# Sequence variants of a nanobody against a YajG family lipoprotein

The target is a YajG family lipoprotein from Psychromonas.

Target sequence, numbered from its first residue: MTYLLLKKAYRAILITSTVLLMACSTSPTSVQLQPELSFKKTEPLMGSLIWGVHSQDQRIAHYLIAIENGDNENAARLVNESRNSRVIIEKVLQEQWIKQGLAIQADSANIIDIQLIKLLAEVEQNSLTYKIDSNIIIKVKLHADNKIFNKTFNSRFGEEGVFTADVEKVTKQLNDQLSQLLTEILHDSELNAKLQKI

Starting nanobody, numbered sequentially in the same way: QVQLQESGGGLVQAGGSLRLSCAASGRTSDVFQFGWFRQAPGTEREFVAAIYWSDGDTYYADSVKGRFTISIDKAKNTVYLQMNSLKPEDTAVYYCAAVVAVGRTEADIYWGQGTQVTVSS

Modelled complex:
Amino acid sequence: MTYLLLKKAYRAILITSTVLLMACSTSPTSVQLQPELSFKKTEPLMGSLIWGVHSQDQRIAHYLIAIENGDNENAARLVNESRNSRVIIEKVLQEQWIKQGLAIQADSANIIDIQLIKLLAEVEQNSLTYKIDSNIIIKVKLHADNKIFNKTFNSRFGEEGVFTADVEKVTKQLNDQLSQLLTEILHDSELNAKLQKI
Amino acid sequence: QVQLQESGGGLVQAGGSLRLSCAASGRTSDVFQFGWFRQAPGTEREFVAAIYWSDGDTYYADSVKGRFTISIDKAKNTVYLQMNSLKPEDTAVYYCAAVVAVGRTEADIYWGQGTQVTVSS
């Protein structure tokens, strides 16, 4: 009698623990951006200055995609980044500047500060249609001695579609949008002139 | 002053390999980066590869990544470029570069005289 009751109690405890663990695992979907640069021709950036590359994450929210159901304002689905997009952006820009001959050393007194202000695809999902409004805002600040240069780079993408927005397609679109914006930063003649001589 | 002397260039068939060497001498203690650049006739000098002295981090142009390897022998103050799977498009004069920190804000770049690499089809 006692052994069977303890065995049933142990099985009940084990089942309850399993259910509690399953209920606690409601994490949002995660995606990773992998921006790819596509250049026909690269411009050399060789000059007499050494730069240190740094970045700041100034985003209000760190999810990459927000899907809102038009019928229920409180039912937003959030898709998080699986790796820090600030770090990815910094690495991509730093590596390309090095490849273009820019002298980079982490402890330089001249600072390139990359500020990630916005990186978000907002999706309004209705019964038969959806709308995408994707915004990327990156500010590049140069500090050299008493000289400061700032430039803000913006990208906005809008699309309407039929049926359900596909997270993989929205991720690819946001990734392509980021890739284009990073290419624009790297080709900016005003920024490039300042990097060689401020 | 840093002096750089390249060697190891030559003529090679497509698909072949060459190893370039760059011997650095003079005031090399402030060099923080070595690199290889190349220039074909009628073009601007283009980046090929770079290596950081302190941690050995390497960077490659997309056109050579996976085929070329930059390395350094710190004991000999010598930088190498191992070039595999060579293509006619790799034909150029190859230059070694040394990047020297001048204080905390400026760099001087020293160049070798170049070595010719010719890849025949």
């Amino acid at each position: 009698m006692t052994y069977l009751l303890l065995k049933k109690a142990y099985r009940a405890i084990l089942i309850t623990s399993t259910v509690l663990l399953m209920a606690c695992s409601t994490s949002p979907t995660s995606v990773q951006l992998q921006p790819e640069l596509s250049f026909k021709k690269t411009e050399p950036l060789m000059g007499s200055l050494i730069w240190g590359v740094h970045s700041q994450d100034q985003r209000i929210a760190h999810y990459l995609i927000a899907i809102e159901n038009g019928d229920n304002e409180n039912a937003a689905r959030l898709v998080n980044e699986s790796r820090n997009s600030r770090v990815i952006i910094e690495k991509v820009l730093q590596e390309q500047w090095i490849k273009q001959g820019l002298a980079i050393q982490a402890d330089s007194a001249n600072i390139i500060d990359i500020q990630l202000i916005k990186l978000l695809a907002e999706v309004e999902q209705n019964s038969l249609t959806y709308k995408i409004d994707s915004n990327i805002i990156i500010k590049v600040k140069l500090h050299a001695d008493n000289k400061i240069f700032n430039k803000t780079f913006n990208s906005r993408f809008g699309e309407e579609g039929v049926f359900t927005a596909d997270v993989e397609k929205v991720t690819k679109q946001l990734n392509d949008q980021l890739s284009q914006l990073l290419t624009e930063i790297l080709h900016d003649s005003e920024l490039n002139a300042k990097l060689q001589k401020i | 002053q840093v002096q750089l002397q390249e060697s190891g260039g030559g003529l090679v068939q497509a698909g072949g390999s060459l190893r370039l060497s760059c011997a650095a001498s003079g005031r090399t203690s402030d060099v923080f980066q070595f690199g290889w650049f190349r220039q074909a006739p009628g073009t601007e000098r283009e980046f090929v590869a770079a290596i950081y002295w302190s941690d050995g981090d390497t960077y490659y142009a997309d056109s050579v990544k996976g085929r070329f390897t930059i390395s350094i022998d710190k004991a000999k103050n010598t930088v190498y470029l191992q070039m595999n799977s060579l293509k006619p498009e790799d034909t150029a004069v190859y230059y070694c570069a040394a990047v020297v920190a001048v204080g905390r804000t400026e760099a001087d770049i020293y160049w070798g005289q170049g070595t010719q690499v010719t890849v025949s089809s």

Structures and outcomes alike are computed: the binding labels express predicted interface quality, and no experiment stands behind them.

## 1. Y to M at position 59, V to D at position 99

The first variant joins a CDR2 mutation, Y to M at position 59, to a CDR3 mutation, V to D at position 99. It is predicted to bind far worse than the starting design. There, Y59 packs against E95 and I98 of the target, while V99 only grazes the target's A103. The variant yields no reliable pose, so no new contacts can be compared. Placing a charged aspartate beside a nonpolar alanine may contribute, but the two mutations are not separated. The starting design remains the working design.

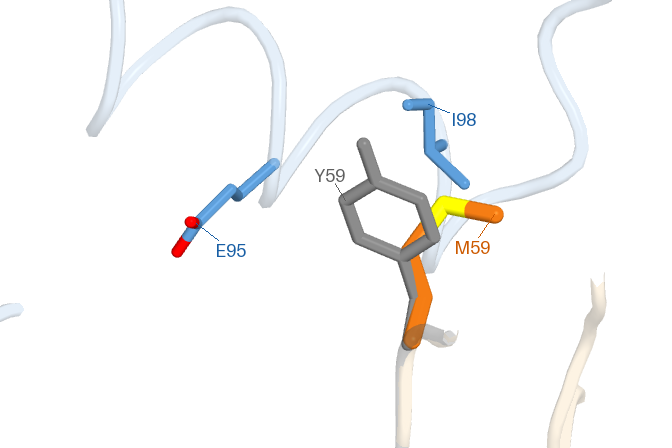
Close-up of Y to M at position 59, laid onto the earlier design's pose, with the old side chain gray, the new one orange and target residues E95 and I98 blue. Each close-up shows one of several predicted models, with close polar atoms joined by dashes; the discussion ignores those that don't recur across predictions.

## 2. Y to A at position 59

Here Y becomes A at position 59, with nothing else altered. The variant scores far below the working design. Y59 lies against the target's E95 and I98 in the working design; with alanine, the model finds no binding arrangement it can trust. Alanine is much smaller than tyrosine, and the probable cost is the surface that covered these two residues. The mutation is dropped.

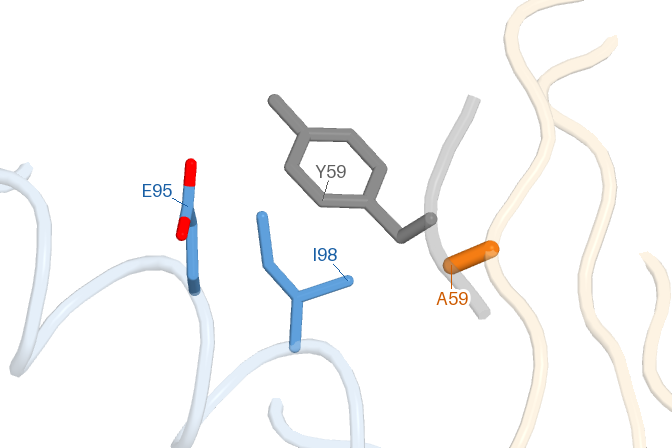
Close-up of Y to A at position 59, with target residues E95 and I98.

## 3. Y to N at position 59

The same CDR2 position now changes from Y to N. This single mutation is predicted to destabilize the complex strongly. Asparagine is polar, but it is smaller than tyrosine and has no aromatic ring, so it probably cannot replace the packing on the target's E95 and I98. The prediction gives no dependable pose from which to read what asparagine does instead. Y59 stays in the working design.

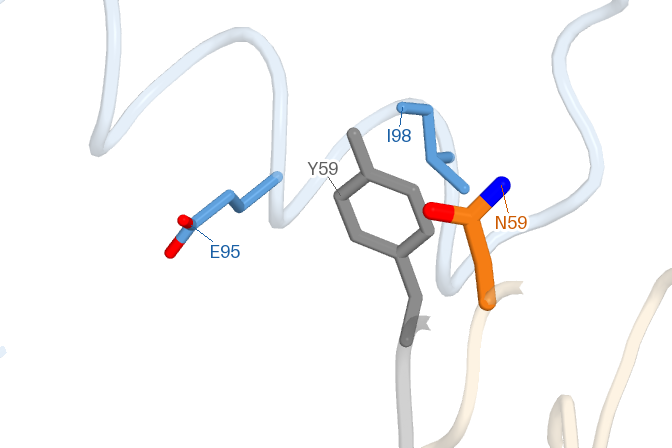
Close-up of Y to N at position 59, with target residues E95 and I98.

## 4. T to Y at position 105

In CDR3, T is replaced by Y at position 105. The variant is predicted to bind far worse. In the working design, the backbone of T105 hydrogen-bonds with the backbone of the target's I50 and also with N110, and its side chain packs on N110. None of this can be traced in the variant, whose pose is not dependable. Tyrosine is far bulkier than threonine and may not fit where the loop runs this close to the target. T105 is kept.

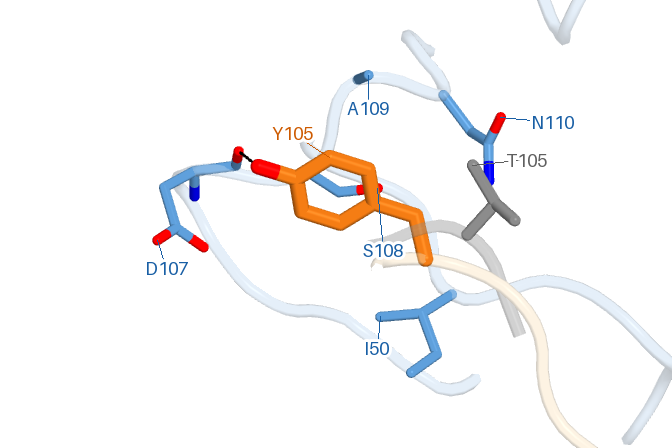
Close-up of T to Y at position 105, with target residues I50, D107, S108, A109 and N110.

## 5. T to V at position 105, I to V at position 109

Two CDR3 mutations come together: T to V at position 105 and I to V at position 109. The pair scores far below the working design. Valine is close to threonine in size, and the hydrogen bonds T105 makes to the target come from its backbone, so the known contacts do not explain the drop. I109 merely brushes the target's G47, and its change to valine is a small one. With no trustworthy pose and two mutations at once, the cause stays open. Neither mutation is carried forward.

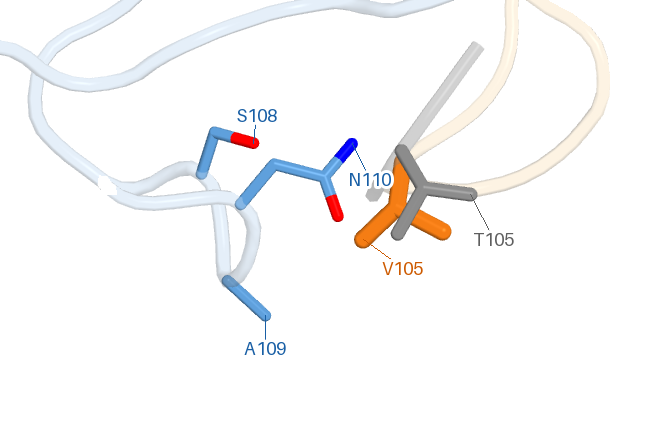
Close-up of T to V at position 105, with target residues S108, A109 and N110.

## 6. F to H at position 32, R to L at position 104

This variant changes F to H at position 32, in CDR1, and R to L at position 104, in CDR3. It is predicted to destabilize the complex by a large margin. F32 packs on the target's I50 and Q105. R104 packs on A109 and, through its backbone, hydrogen-bonds with S108 and with the backbone of A109. No settled pose shows what becomes of these contacts. Histidine is more polar than phenylalanine and may suit the nonpolar I50 less well, but the leucine could equally be at fault. The working design is unchanged.

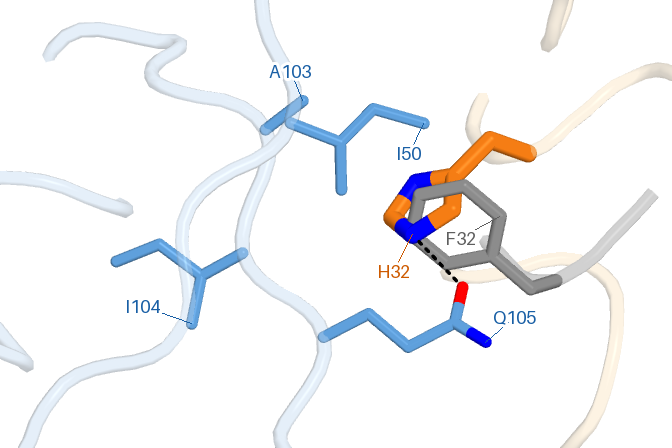
Close-up of F to H at position 32, with target residues I50, A103, I104 and Q105.

## 7. F to L at position 32, R to G at position 104

The same two positions are varied again, with F to L at 32 and R to G at 104. The outcome is again a far worse predicted binder. Leucine keeps position 32 nonpolar but gives up the aromatic ring that rests on the target's I50 and Q105. Glycine removes the whole side chain that packs on A109, and its flexibility may loosen the loop whose backbone bonds with S108 and A109. The model offers no firm pose, and the pair cannot be split. Both mutations are set aside.

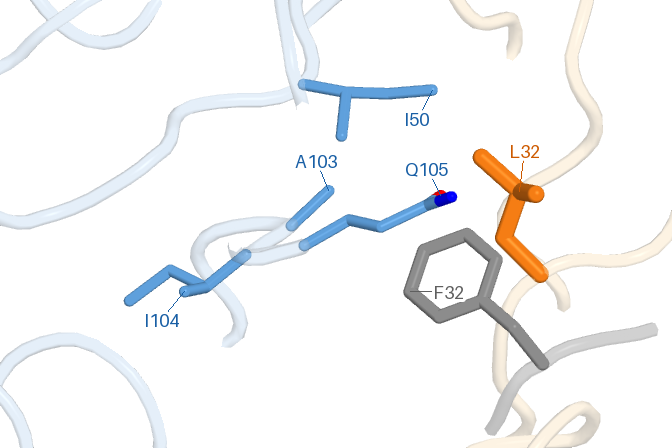
Close-up of F to L at position 32, with target residues I50, A103, I104 and Q105.

## 8. E to R at position 106

In CDR3, E changes to R at position 106, which reverses the charge. The variant is predicted to bind better than the working design. E106 makes only light contact with the target's S48, L49 and I50, whereas R106 forms a hydrogen bond to S48. The longer arginine side chain probably reaches what glutamate does not. There is a small cost elsewhere: Y52 of the binder no longer packs on the target's I104. R106 is carried forward into the new working design.

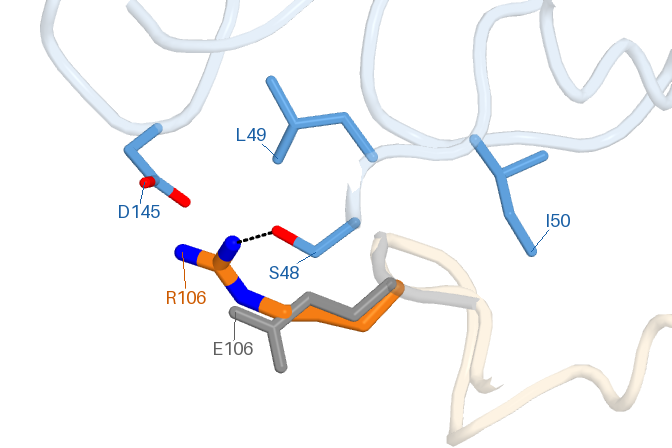
Close-up of E to R at position 106, with target residues S48, L49, I50 and D145.

## 9. Y to I at position 59, R to T at position 106

Y becomes I at position 59, and the newly adopted R becomes T at position 106. Together they score far below the working design. Isoleucine is nonpolar but lacks the ring that lies on the target's E95 and I98. Threonine is shorter than arginine and probably falls short of the hydrogen bond to S48. Either loss could matter, and the lack of a confident pose prevents a finer reading. Y59 and R106 both stay.

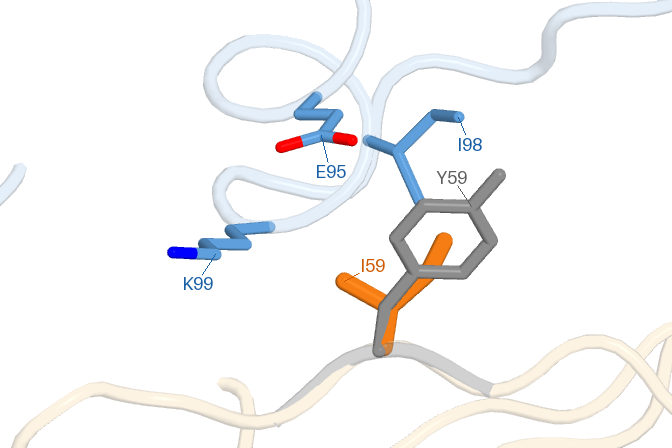
Close-up of Y to I at position 59, laid onto the earlier design's pose, with target residues E95, I98 and K99.

## 10. A to R at position 101

At position 101 of CDR3, A is exchanged for R. The variant is predicted to bind far worse. A101 sits close to the target's I50 and Q105 but hardly touches them. Arginine is much larger and carries a charge, and this version of the loop may have no room for it. That remains an inference, since the prediction settles on no clear pose. A101 is retained.

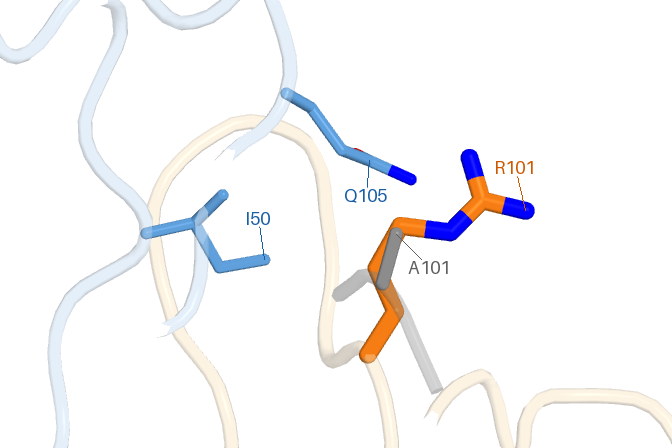
Close-up of A to R at position 101, with target residues I50 and Q105.

## 11. Y to F at position 59

Position 59 now changes from Y to F, a mutation that removes only the hydroxyl group. Even so, the complex is predicted to be strongly destabilized. Phenylalanine keeps the aromatic ring and nearly all the bulk that packs on the target's E95 and I98. The working design shows no hydrogen bond from Y59 to the target, so its contacts do not explain the result. The hydroxyl seems to matter in a way they do not reveal. Y59 remains.

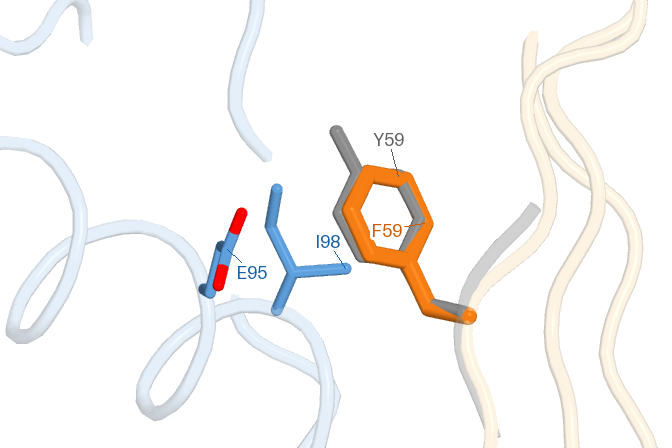
Close-up of Y to F at position 59, with target residues E95 and I98.

## 12. Y to L at position 52, R to Y at position 104

This variant pairs Y to L at position 52, in CDR2, with R to Y at position 104, in CDR3. It scores far below the working design. The side chain of Y52 hydrogen-bonds to the backbone of the target's I104, and leucine, being nonpolar, cannot do the same. The side chain of R104 now bonds to the backbone of D107, alongside its packing on A109 and its backbone bonds with S108 and A109. With no reliable pose, the damage cannot be assigned to one mutation. Neither is kept.

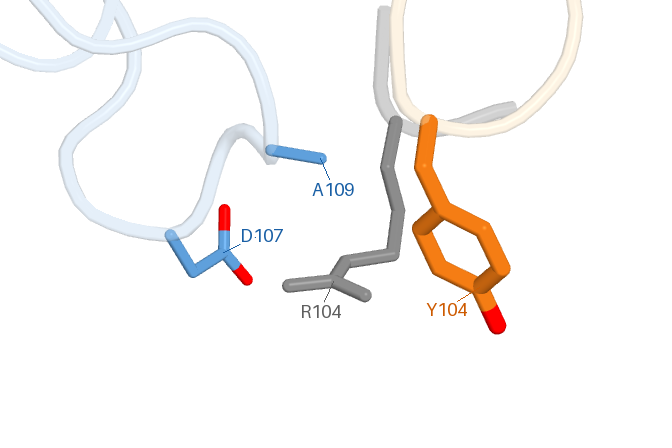
Close-up of R to Y at position 104, with target residues D107 and A109.

## 13. V to L at position 99, D to K at position 108

Two CDR3 mutations are combined: V to L at position 99 and D to K at position 108. The variant is predicted to bind better than the working design. V99 barely reaches the target's A103, while L99 packs against it, probably because leucine is the larger nonpolar side chain. Position 108 has no steady contact with the target before or after, so the contacts give no role to K108. Its share in the gain is unknown. Both mutations are carried forward together.

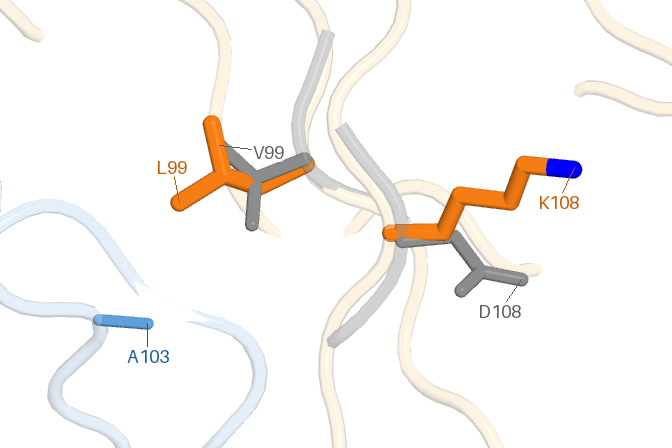
Close-up of V to L at position 99 and D to K at position 108, with target residue A103.

## 14. F to K at position 32, T to V at position 105

F changes to K at position 32, and T to V at position 105. The pair is predicted to bind far worse. Lysine puts a flexible, charged chain where an aromatic ring packs on the target's I50 and Q105, which is a poor exchange beside a nonpolar isoleucine. The reason valine might fail at 105 is no clearer than before, since the backbone of T105 makes the hydrogen bonds to I50 and N110. No trustworthy pose separates the two effects. The working design stands.

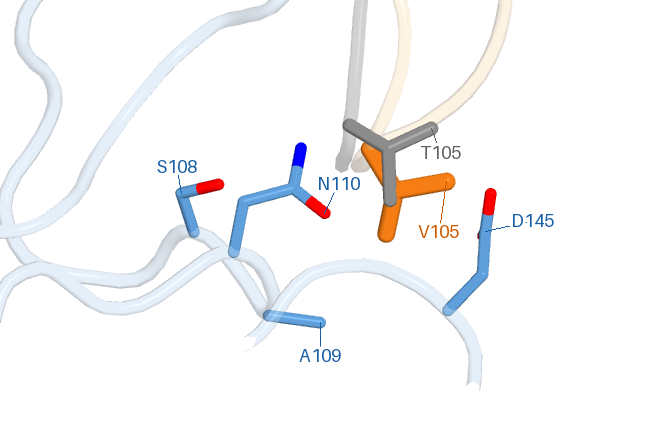
Close-up of T to V at position 105, with target residues S108, A109, N110 and D145.

## 15. T to V at position 105, A to P at position 107

Valine at position 105 returns, this time with A to P at position 107. The variant is predicted to destabilize the complex severely. A107 packs on the target's I50, and its backbone hydrogen-bonds with the backbone of S48. Proline's rigid ring constrains the backbone and may prevent the loop shape that this bond needs. The model gives no clear pose, and the part played by V105 cannot be isolated. T105 and A107 are both retained.

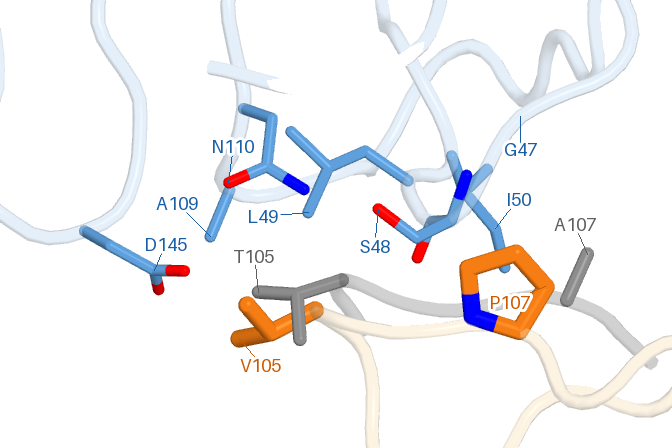
Close-up of T to V at position 105 and A to P at position 107, with target residues G47, S48, L49, I50, A109, N110 and D145.

## 16. R to K at position 104, I to V at position 109

In this CDR3 pair, R becomes K at position 104 and I becomes V at position 109. The variant scores level with the working design. K104 forms a salt bridge with the target's D107 and keeps the backbone bonds with S108 and A109, though it loses the packing on A109. V109 packs on M46, as I109 does. Both mutations preserve the general character of the side chain, positive at 104 and nonpolar at 109, which probably explains the balance. Without a gain, neither is adopted.

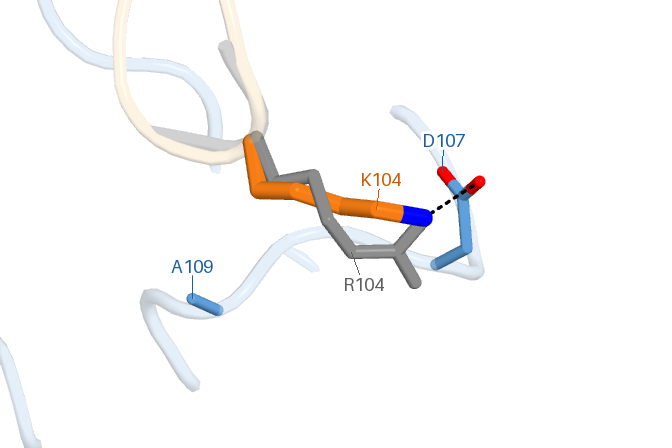
Close-up of R to K at position 104, with target residues D107 and A109.

## 17. A to R at position 101, I to Y at position 109

A to R at position 101 is tried again, now with I to Y at position 109. The variant is predicted to bind better than the working design. R101 packs on the target's I50 and hydrogen-bonds to Q105. Y109 keeps the packing on M46, adds G101, and its side chain hydrogen-bonds to the backbone of G101. R106 also comes to pack on S48 and L49, while R104 loses its hydrogen bonds to D107, S108 and A109. The new contacts probably outweigh that loss. R101 alone fared badly earlier, but L99 and K108 were then absent too, so Y109 cannot be named as the sole rescuer. Both mutations are carried forward.

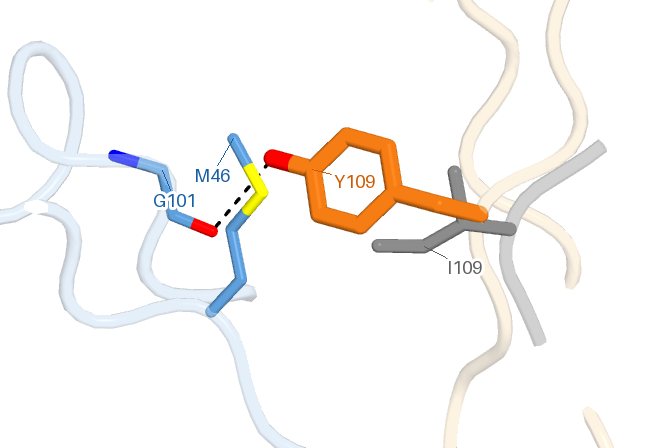
Close-up of I to Y at position 109, with target residues M46 and G101.

## 18. F to L at position 32, Y to F at position 109

The last variant changes F to L at position 32 and Y to F at position 109. It is predicted to bind worse than the working design. L32 only skims the target's I50 and Q105, where F32 packs on them. F109 still packs on M46 and G101 but, without a hydroxyl, cannot keep the hydrogen bond to G101. Elsewhere, Y52 loses its packing on I104 and T105 its packing on N110, and the binder's E44 comes near the target's E43, which has the same charge. A new backbone hydrogen bond from Y60 to K99 does not make up the difference. The two mutations are not separated, and neither is kept.

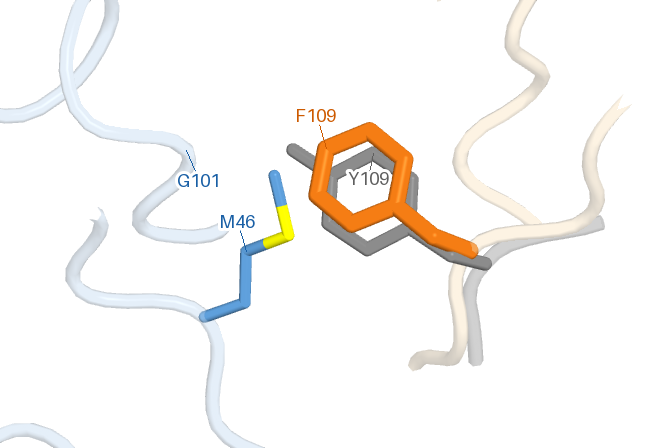
Close-up of Y to F at position 109, with target residues M46 and G101.

## The final design

The best design is the variant with R101 and Y109, which also carries R106, L99 and K108 from earlier steps. It is predicted to bind far better than the starting nanobody.

Final sequence: QVQLQESGGGLVQAGGSLRLSCAASGRTSDVFQFGWFRQAPGTEREFVAAIYWSDGDTYYADSVKGRFTISIDKAKNTVYLQMNSLKPEDTAVYYCAALVRVGRTRAKYYWGQGTQVTVSS

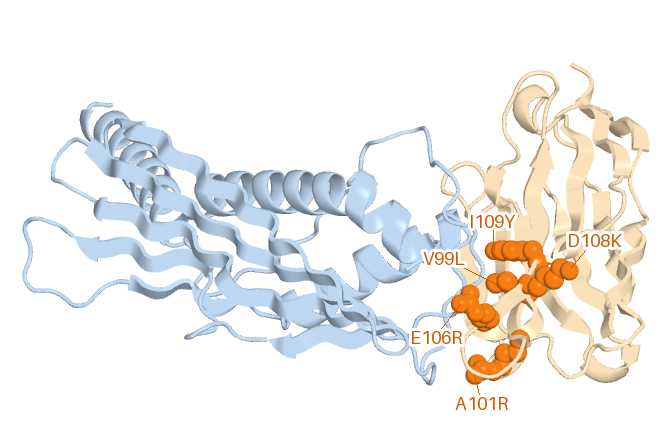
The whole final complex, with the target pale blue, the binder pale orange, and the side chains that differ from the start shown as orange spheres.

## What this target wants from a binder

The predictions favor a CDR3 that lies along the target's loops and is held there largely by its own backbone. T105 and A107 make backbone hydrogen bonds with I50 and S48. At 105, tyrosine alone fares far worse, and valine fails in every pairing tried, so threonine is the safe choice, although valine is never tested alone. At 107, alanine is favored and proline is suspect, on the evidence of one paired variant.

Around this core, the predictions favor side chains that reach further. Arginine at 106 hydrogen-bonds to S48, and its gain is seen in isolation. Leucine at 99 packs on A103, but its benefit is shared with K108. Tyrosine at 109 offers both a ring for M46 and G101 and a hydroxyl for the backbone of G101. Arginine at 101 can reach I50 and Q105, but only in some versions of the loop. At 104, lysine can stand in for arginine; leucine, glycine and tyrosine appear only in failed pairs.

In CDR2, Y59 is the least tolerant position tested. Alanine, asparagine and phenylalanine each fail alone, so neither bulk nor an aromatic ring is enough, and tyrosine should be kept even though its contacts with E95 and I98 do not fully show why. Y52 is best left in place for its hydrogen bond to I104. In CDR1, phenylalanine at 32 suits I50 and Q105; histidine, leucine and lysine all accompany losses, though always beside a second mutation.

The framework residues F37, F47, D62 and W111 also touch the target, with D62 forming a salt bridge with K99. They are never varied, so the cautious course is to leave them alone. The predictions advise against trimming Y59, crowding position 105, or placing a charge at 32, and they favor testing paired mutations singly before either is credited or blamed.